The surface this nanobody covers is a patch of helices and adjoining loops, where aromatic and aliphatic side chains lie among polar ones. It belongs to a metal-dependent HD superfamily phosphohydrolase from Bacteroidota.

The target, possibly a single domain of the protein: MDIYTKLLERYTDDPMRIRNFSSELLEAYTAADRHYHTLQHLQQMLNVLEPVKEWFSDPDTLLFALFYHDIVYKVSRKDNEEKSAELARERLSALAYPSTGMERCRQMILATKGHTASGDTDIDLFTDADLSILGSSPEQYRTYAAQVRREYAIYPDPVYGPGRKKVLQHFLEMPFIFKTLYFRTAYESRARQNIQQELDTLF

The starting nanobody: QVQLVESGGGLVQAGGSLRLSCAASGSISKPYVMGWYRQAPGKQRELVAAILYDGIINYADSVKGRFTLSRDNAKNTVYLQMNSLKPEDTAVYYCNVQSPREYWGQGTQVTVSS

All structures here are computed, and every gain, loss or tie is a calculated estimate rather than a measurement. Residues are numbered sequentially along each chain, not by an antibody scheme.

At the start, the binder uses its variable loops (CDR1, CDR2 and CDR3) and part of its framework to cover the target's helical stretch around L181, Y182 and T185, reaching across to P51 and W55. Each candidate makes one swap in the parent sequence, meaning the best design so far, and is compared with it.

What does V33M do in CDR1? It ranks worse than the parent sequence. The valine rests against target Y182, and with methionine in its place the binder has no reliably modelled position. A longer, more flexible side chain may fit this spot less well than compact, branched valine.

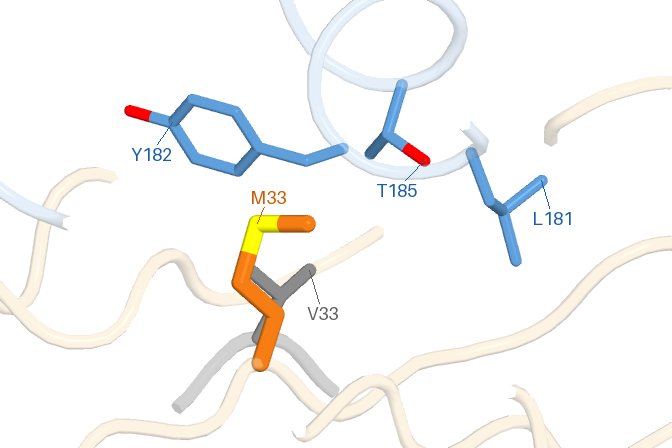
V33M is shown with the old side chain in gray, the new one in orange, and target L181, Y182 and T185 in blue. In every panel, a dashed line is a polar contact in that particular model; the description keeps to bonds found in a majority of the models.

How does Y59F fare in CDR2? The swap is predicted to be neutral. Neither ring keeps a steady contact with the target, so the lost hydroxyl probably has little to do at the interface. The parent sequence keeps its tyrosine.

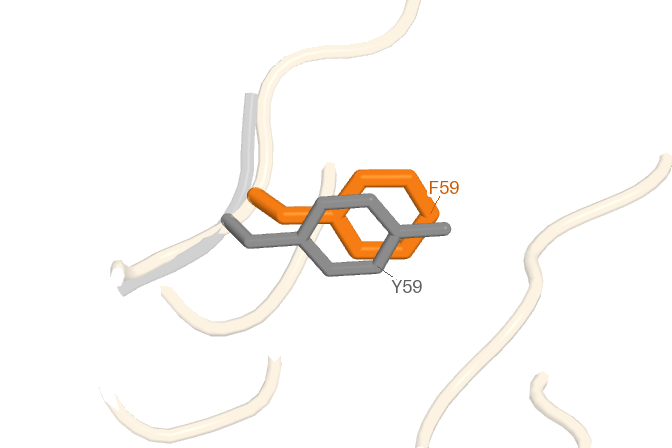
Y59F is shown with no target residue close enough to draw.

What about V33S? This candidate ranks far worse. Serine is smaller and more polar than the valine that leans on target Y182, and no dependable complex emerges. A likely explanation is that it offers the aromatic ring too little nonpolar surface.

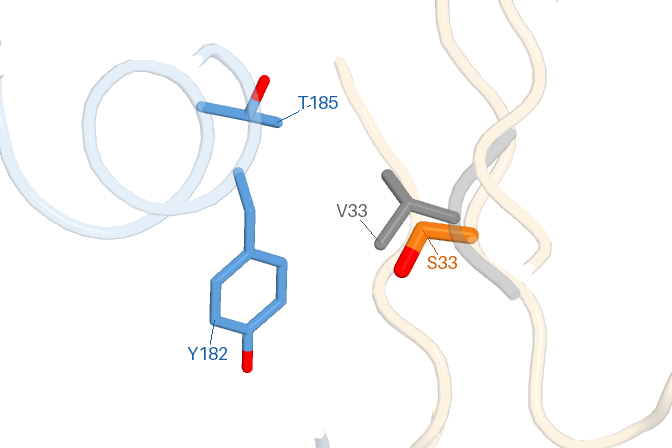
V33S is laid onto the parent's pose beside target Y182 and T185.

What happens with Q98W in CDR3? The predicted effect is strongly negative. The glutamine lies against target L181 and hydrogen bonds to T185 and the backbone of Y182. With tryptophan, the binder's placement becomes uncertain. The large, rigid ring presumably can neither fit the same space nor reproduce the bonds of an amide.

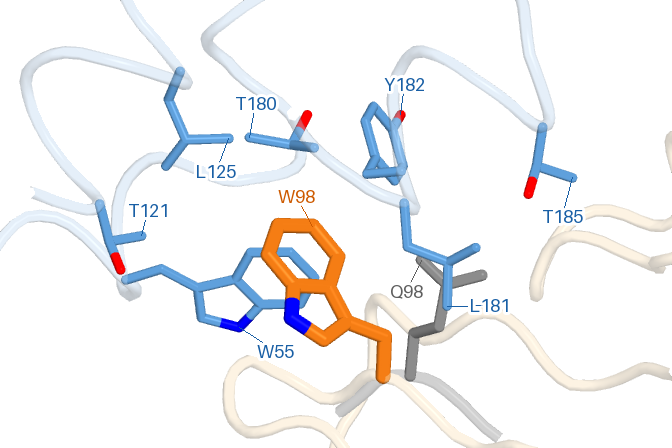
Q98W is shown among target W55, T121, L125, T180, L181, Y182 and T185.

How does CDR1 respond to P31S? The candidate is far inferior by the score. The proline only grazes target P51 and W55, yet serine leaves the binder without a convincing docked position. Such light contacts do not explain so large a drop, which may instead reflect a change in how the loop sits.

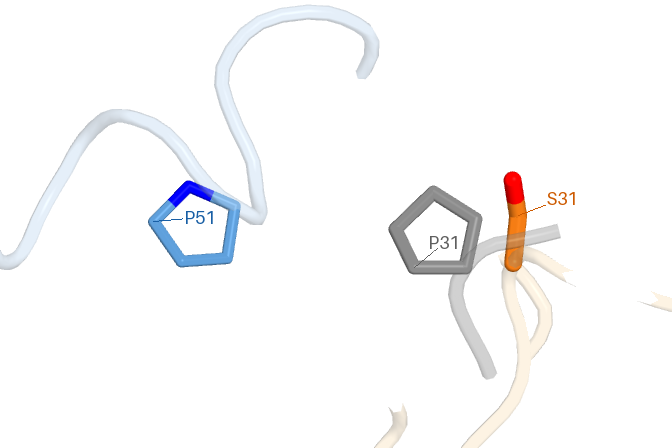
P31S is laid onto the parent's pose near target P51.

Where does V33W rank? It ranks far worse than the parent sequence. Valine's contact with target Y182 gives way to a complex too uncertain to interpret. Tryptophan has plenty of nonpolar surface, so together with the methionine result this suggests that room beside the target's ring is limited.

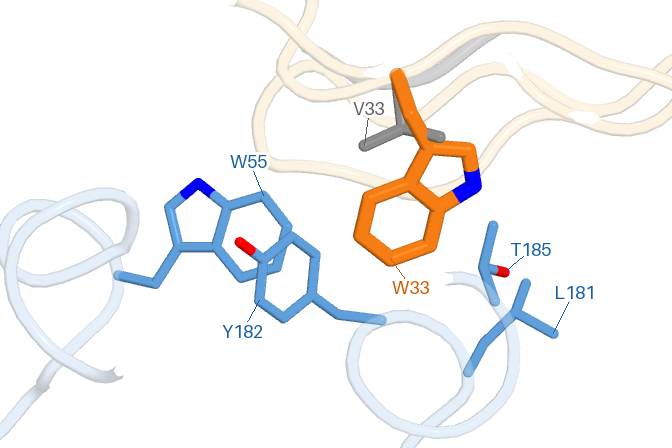
V33W is overlaid on the parent's pose with target W55, L181, Y182 and T185.

What comes of L52K in CDR2? It is predicted to be deleterious. Leucine covers target T185 and A186, whereas lysine lies against Y182. The binder picks up contacts with target V52, L181 and F176, but its Y37 and L47 lose their hold on target T185, and its Y53 leaves target P51. The long, charged side chain seems to trade a well-matched arrangement around T185 for a poorer one.

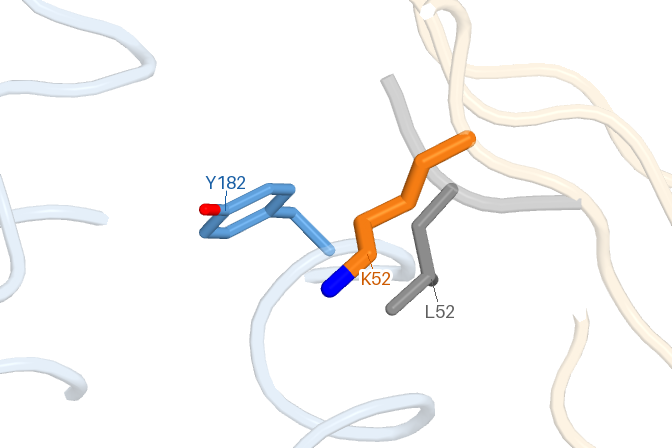
L52K is shown beside target Y182, with the old binder laid onto the new pose.

What is the effect of P31D? The predicted effect is negative. Proline's glancing contact with target P51 and W55 is replaced by an uncertain placement of the whole binder. Aspartate and serine are both polar, which hints that this position prefers a nonpolar side chain, though the contacts cannot confirm it.

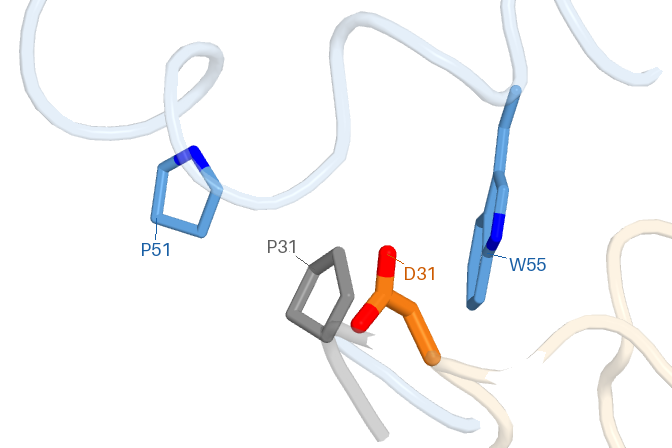
P31D is shown near target P51 and W55.

How does E102W compare, over in CDR3? It ranks worse. The glutamate rests on target L181, and tryptophan keeps that contact while adding T180. Other contacts appear too, including binder A50 against target T185. However, binder Y37 loses its hydrogen bond to T185, L47 comes off that same residue, and Y53 leaves target P51. These losses match those of L52K, and the added packing apparently does not repay them.

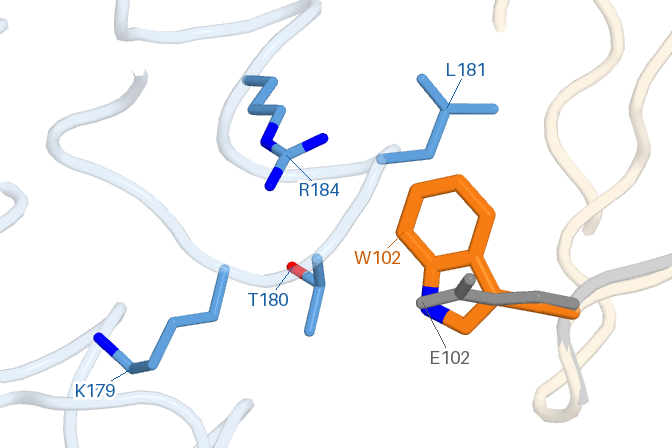
E102W is shown with target K179, T180, L181 and R184, the old binder laid onto the new pose.

What does P100K do in the same loop? It is predicted to be beneficial, and K100 enters the parent sequence. Both proline and lysine lie against target W55, so the contacts alone do not explain the gain. Lysine can stretch its hydrocarbon chain along an aromatic ring, and its positive charge may suit both that ring and the nearby target E54, although no salt bridge is modelled.

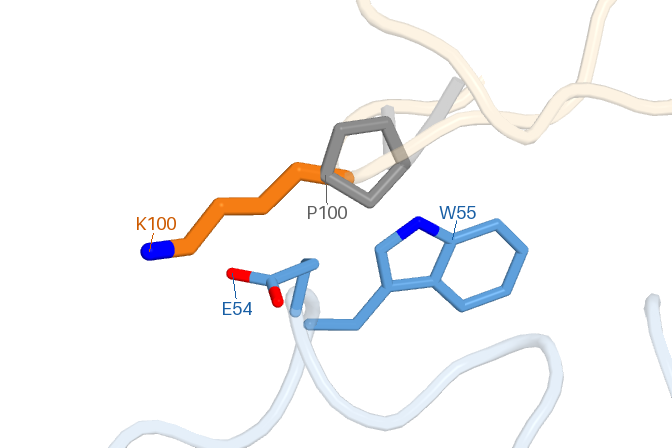
P100K is shown beside target E54 and W55.

How does P31I turn out? This candidate ranks better, and I31 is carried forward with K100. Where proline brushed target P51 and W55, isoleucine has no lasting contact at all. Its neighbor, binder Y32, now settles against target P51 and V52 and hydrogen bonds to E54. The benefit therefore looks indirect: a nonpolar residue at 31 may support a useful loop shape that serine and aspartate do not.

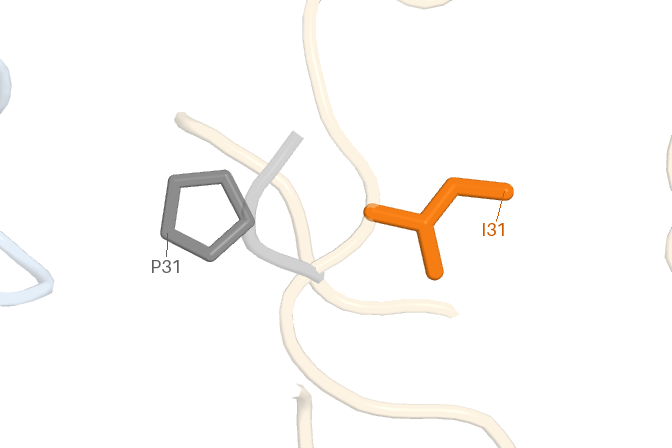
P31I is shown with the old binder laid onto the new pose and no target residue close enough to draw.

What follows from Q98Y? The swap is predicted to be strongly deleterious. Tyrosine touches target Y182 but gives up glutamine's contact with L181 and its hydrogen bonds to T185 and the Y182 backbone. The binder shifts, bringing its E102 against target W55 while its Y32 loses V52, E54 and W55. As with tryptophan, an aromatic ring seems a poor substitute for a slim hydrogen-bonding side chain.

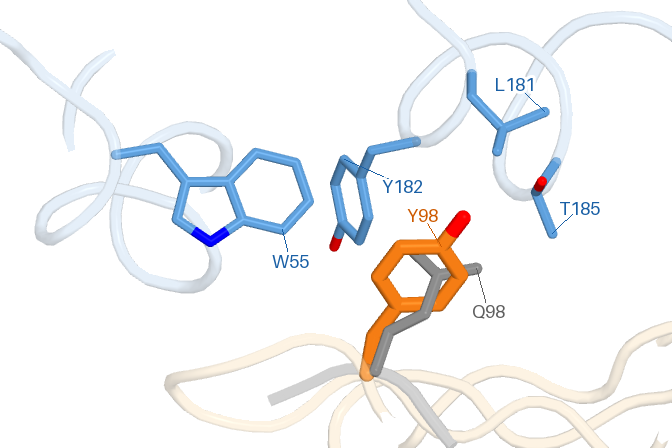
Q98Y is shown with target W55, L181, Y182 and T185, the old binder laid onto the new pose.

How does CDR2 take N58T? The candidate ranks far worse. Asparagine hydrogen bonds to the target backbone at T185 and A186, while threonine only skims T185. Despite some new packing by binder L52 and Q98, binder Y37 loses its bond to T185, and Y32 and Q44 part from target P51 and F176, respectively. Threonine is polar too, but its hydroxyl probably lacks the reach and geometry of the amide.

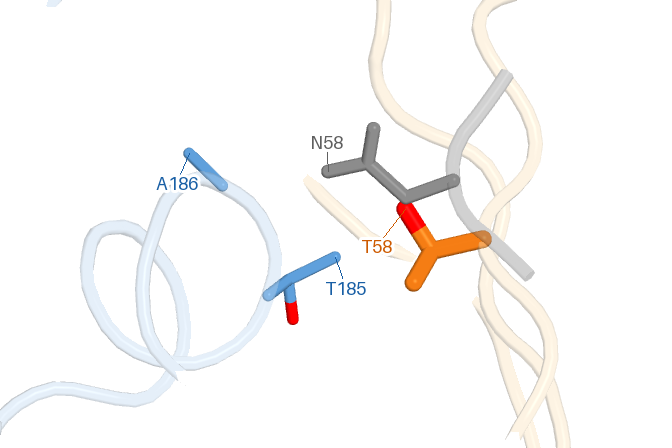
N58T is shown next to target T185 and A186.

What does Y32I bring to CDR1? It is far superior by the score, and I32 joins I31 and K100 in the parent sequence. Tyrosine touches target P51, V52 and W55 and hydrogen bonds to E54. Isoleucine gives up V52 and E54, keeps P51 and W55, and reaches Y182, while the backbone of binder S99 gains a hydrogen bond to target W55. The compact nonpolar side chain appears to nestle among the target's rings, a fit that evidently outweighs the lost polar contact.

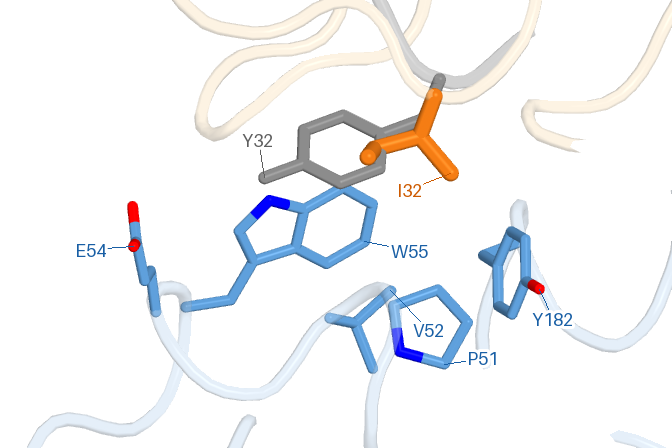
Y32I is shown among target P51, V52, E54, W55 and Y182.

And Q98E? Its predicted effect is negative. Glutamate has nearly the shape of glutamine and is modelled with the same contacts to target L181, Y182 and T185, so these do not account for the drop. One possibility is the cost of moving a charged group out of water and into the interface.

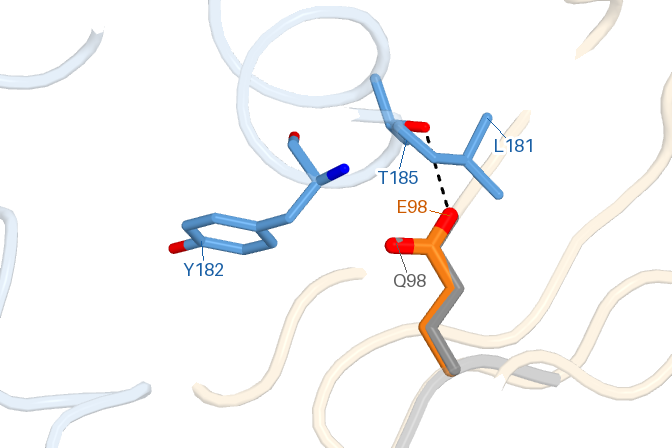
Q98E is shown with target L181, Y182 and T185.

What is the outcome of V33A? It ranks far worse. Alanine touches target L181 instead of Y182, and the binder moves. Its K30 gains a salt bridge to target E54 and contacts with W55, but its Y37 loses the bond to T185, and its Q44 and L52 leave target F176 and A186. With both smaller and larger replacements falling behind, valine's size and shape seem to help seat the binder.

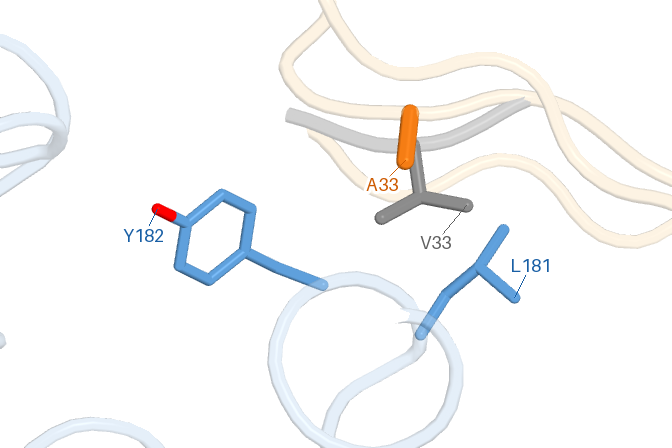
V33A is shown beside target L181 and Y182, with the old binder laid onto the new pose.

Where does I56L in CDR2 land? It ranks about level with the parent sequence, which keeps I56. Neither isomer has a persistent contact with the target, so moving the side chain's branch point plausibly changes little at the interface.

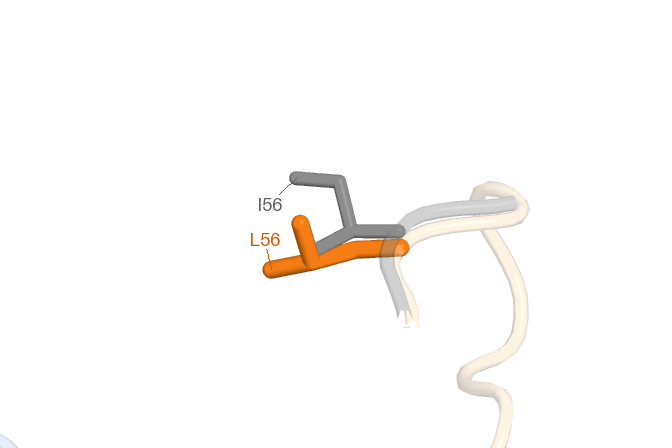
I56L is shown with no target residue within drawing distance.

What happens with I32L? The swap is predicted to be strongly deleterious. Leucine still touches target W55 and Y182 but exchanges P51 for V52, and binder K30 gains a salt bridge to target E54. Isoleucine branches closer to the backbone, which may give it a better fit against P51, though this modest change in contacts does not fully explain the size of the loss.

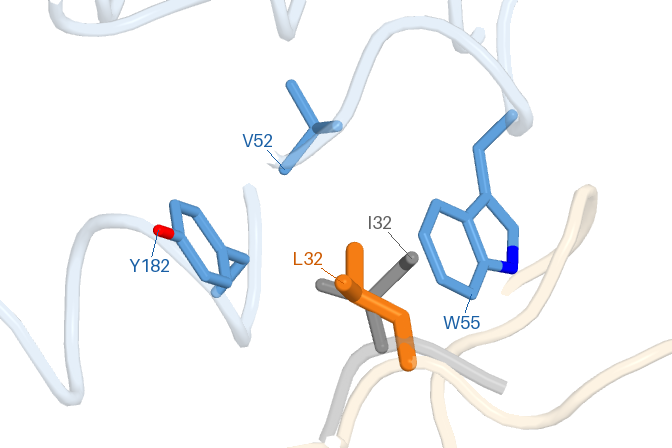
I32L is shown with target V52, W55 and Y182, the old binder laid onto the new pose.

The best design overall is P31I/Y32I/P100K, which ranks far better than the starting nanobody and has a confidently predicted interface.

Its sequence: QVQLVESGGGLVQAGGSLRLSCAASGSISKIIVMGWYRQAPGKQRELVAAILYDGIINYADSVKGRFTLSRDNAKNTVYLQMNSLKPEDTAVYYCNVQSKREYWGQGTQVTVSS

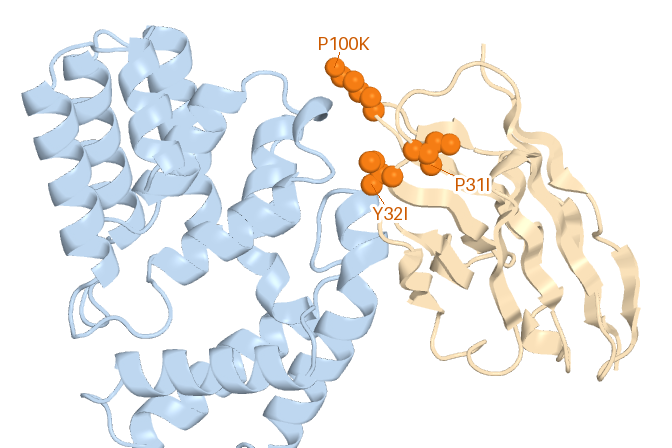
The final complex is shown with the target in pale blue, the binder in pale orange, and the side chains changed by P31I/Y32I/P100K as orange spheres.

For this target, the predictions favor closely fitted nonpolar side chains against the rings of P51, W55 and Y182. On the binder, that means isoleucine at 32 and valine at 33, both branched near the backbone. Isoleucine at 31 seems to help indirectly, and lysine is preferred over proline at 100, where it meets target W55 alongside the backbone of binder S99.

Along the target's helix, the predictions favor neutral amides at binder positions 58 and 98, hydrogen bonding to T185 and the nearby backbone, and leucine at 52 against A186. The binder's framework completes the interface: Y37 and L47 meet target T185, Y37 and W104 join CDR3's E102 on target L181, Q44 rests on target F176, and D61 bonds to target Q193. These framework roles come from the modelled contacts alone, since no swap tests them.

The changes to avoid, by these predictions, are larger or smaller residues at binder position 33, serine or aspartate at 31, leucine at 32, aromatic rings or a negative charge at 98, threonine at 58, lysine at 52 and tryptophan at 102. Conservative swaps at 56 and 59 make little difference. New contacts are no guarantee of a better rank, especially when they come at the expense of those around target T185.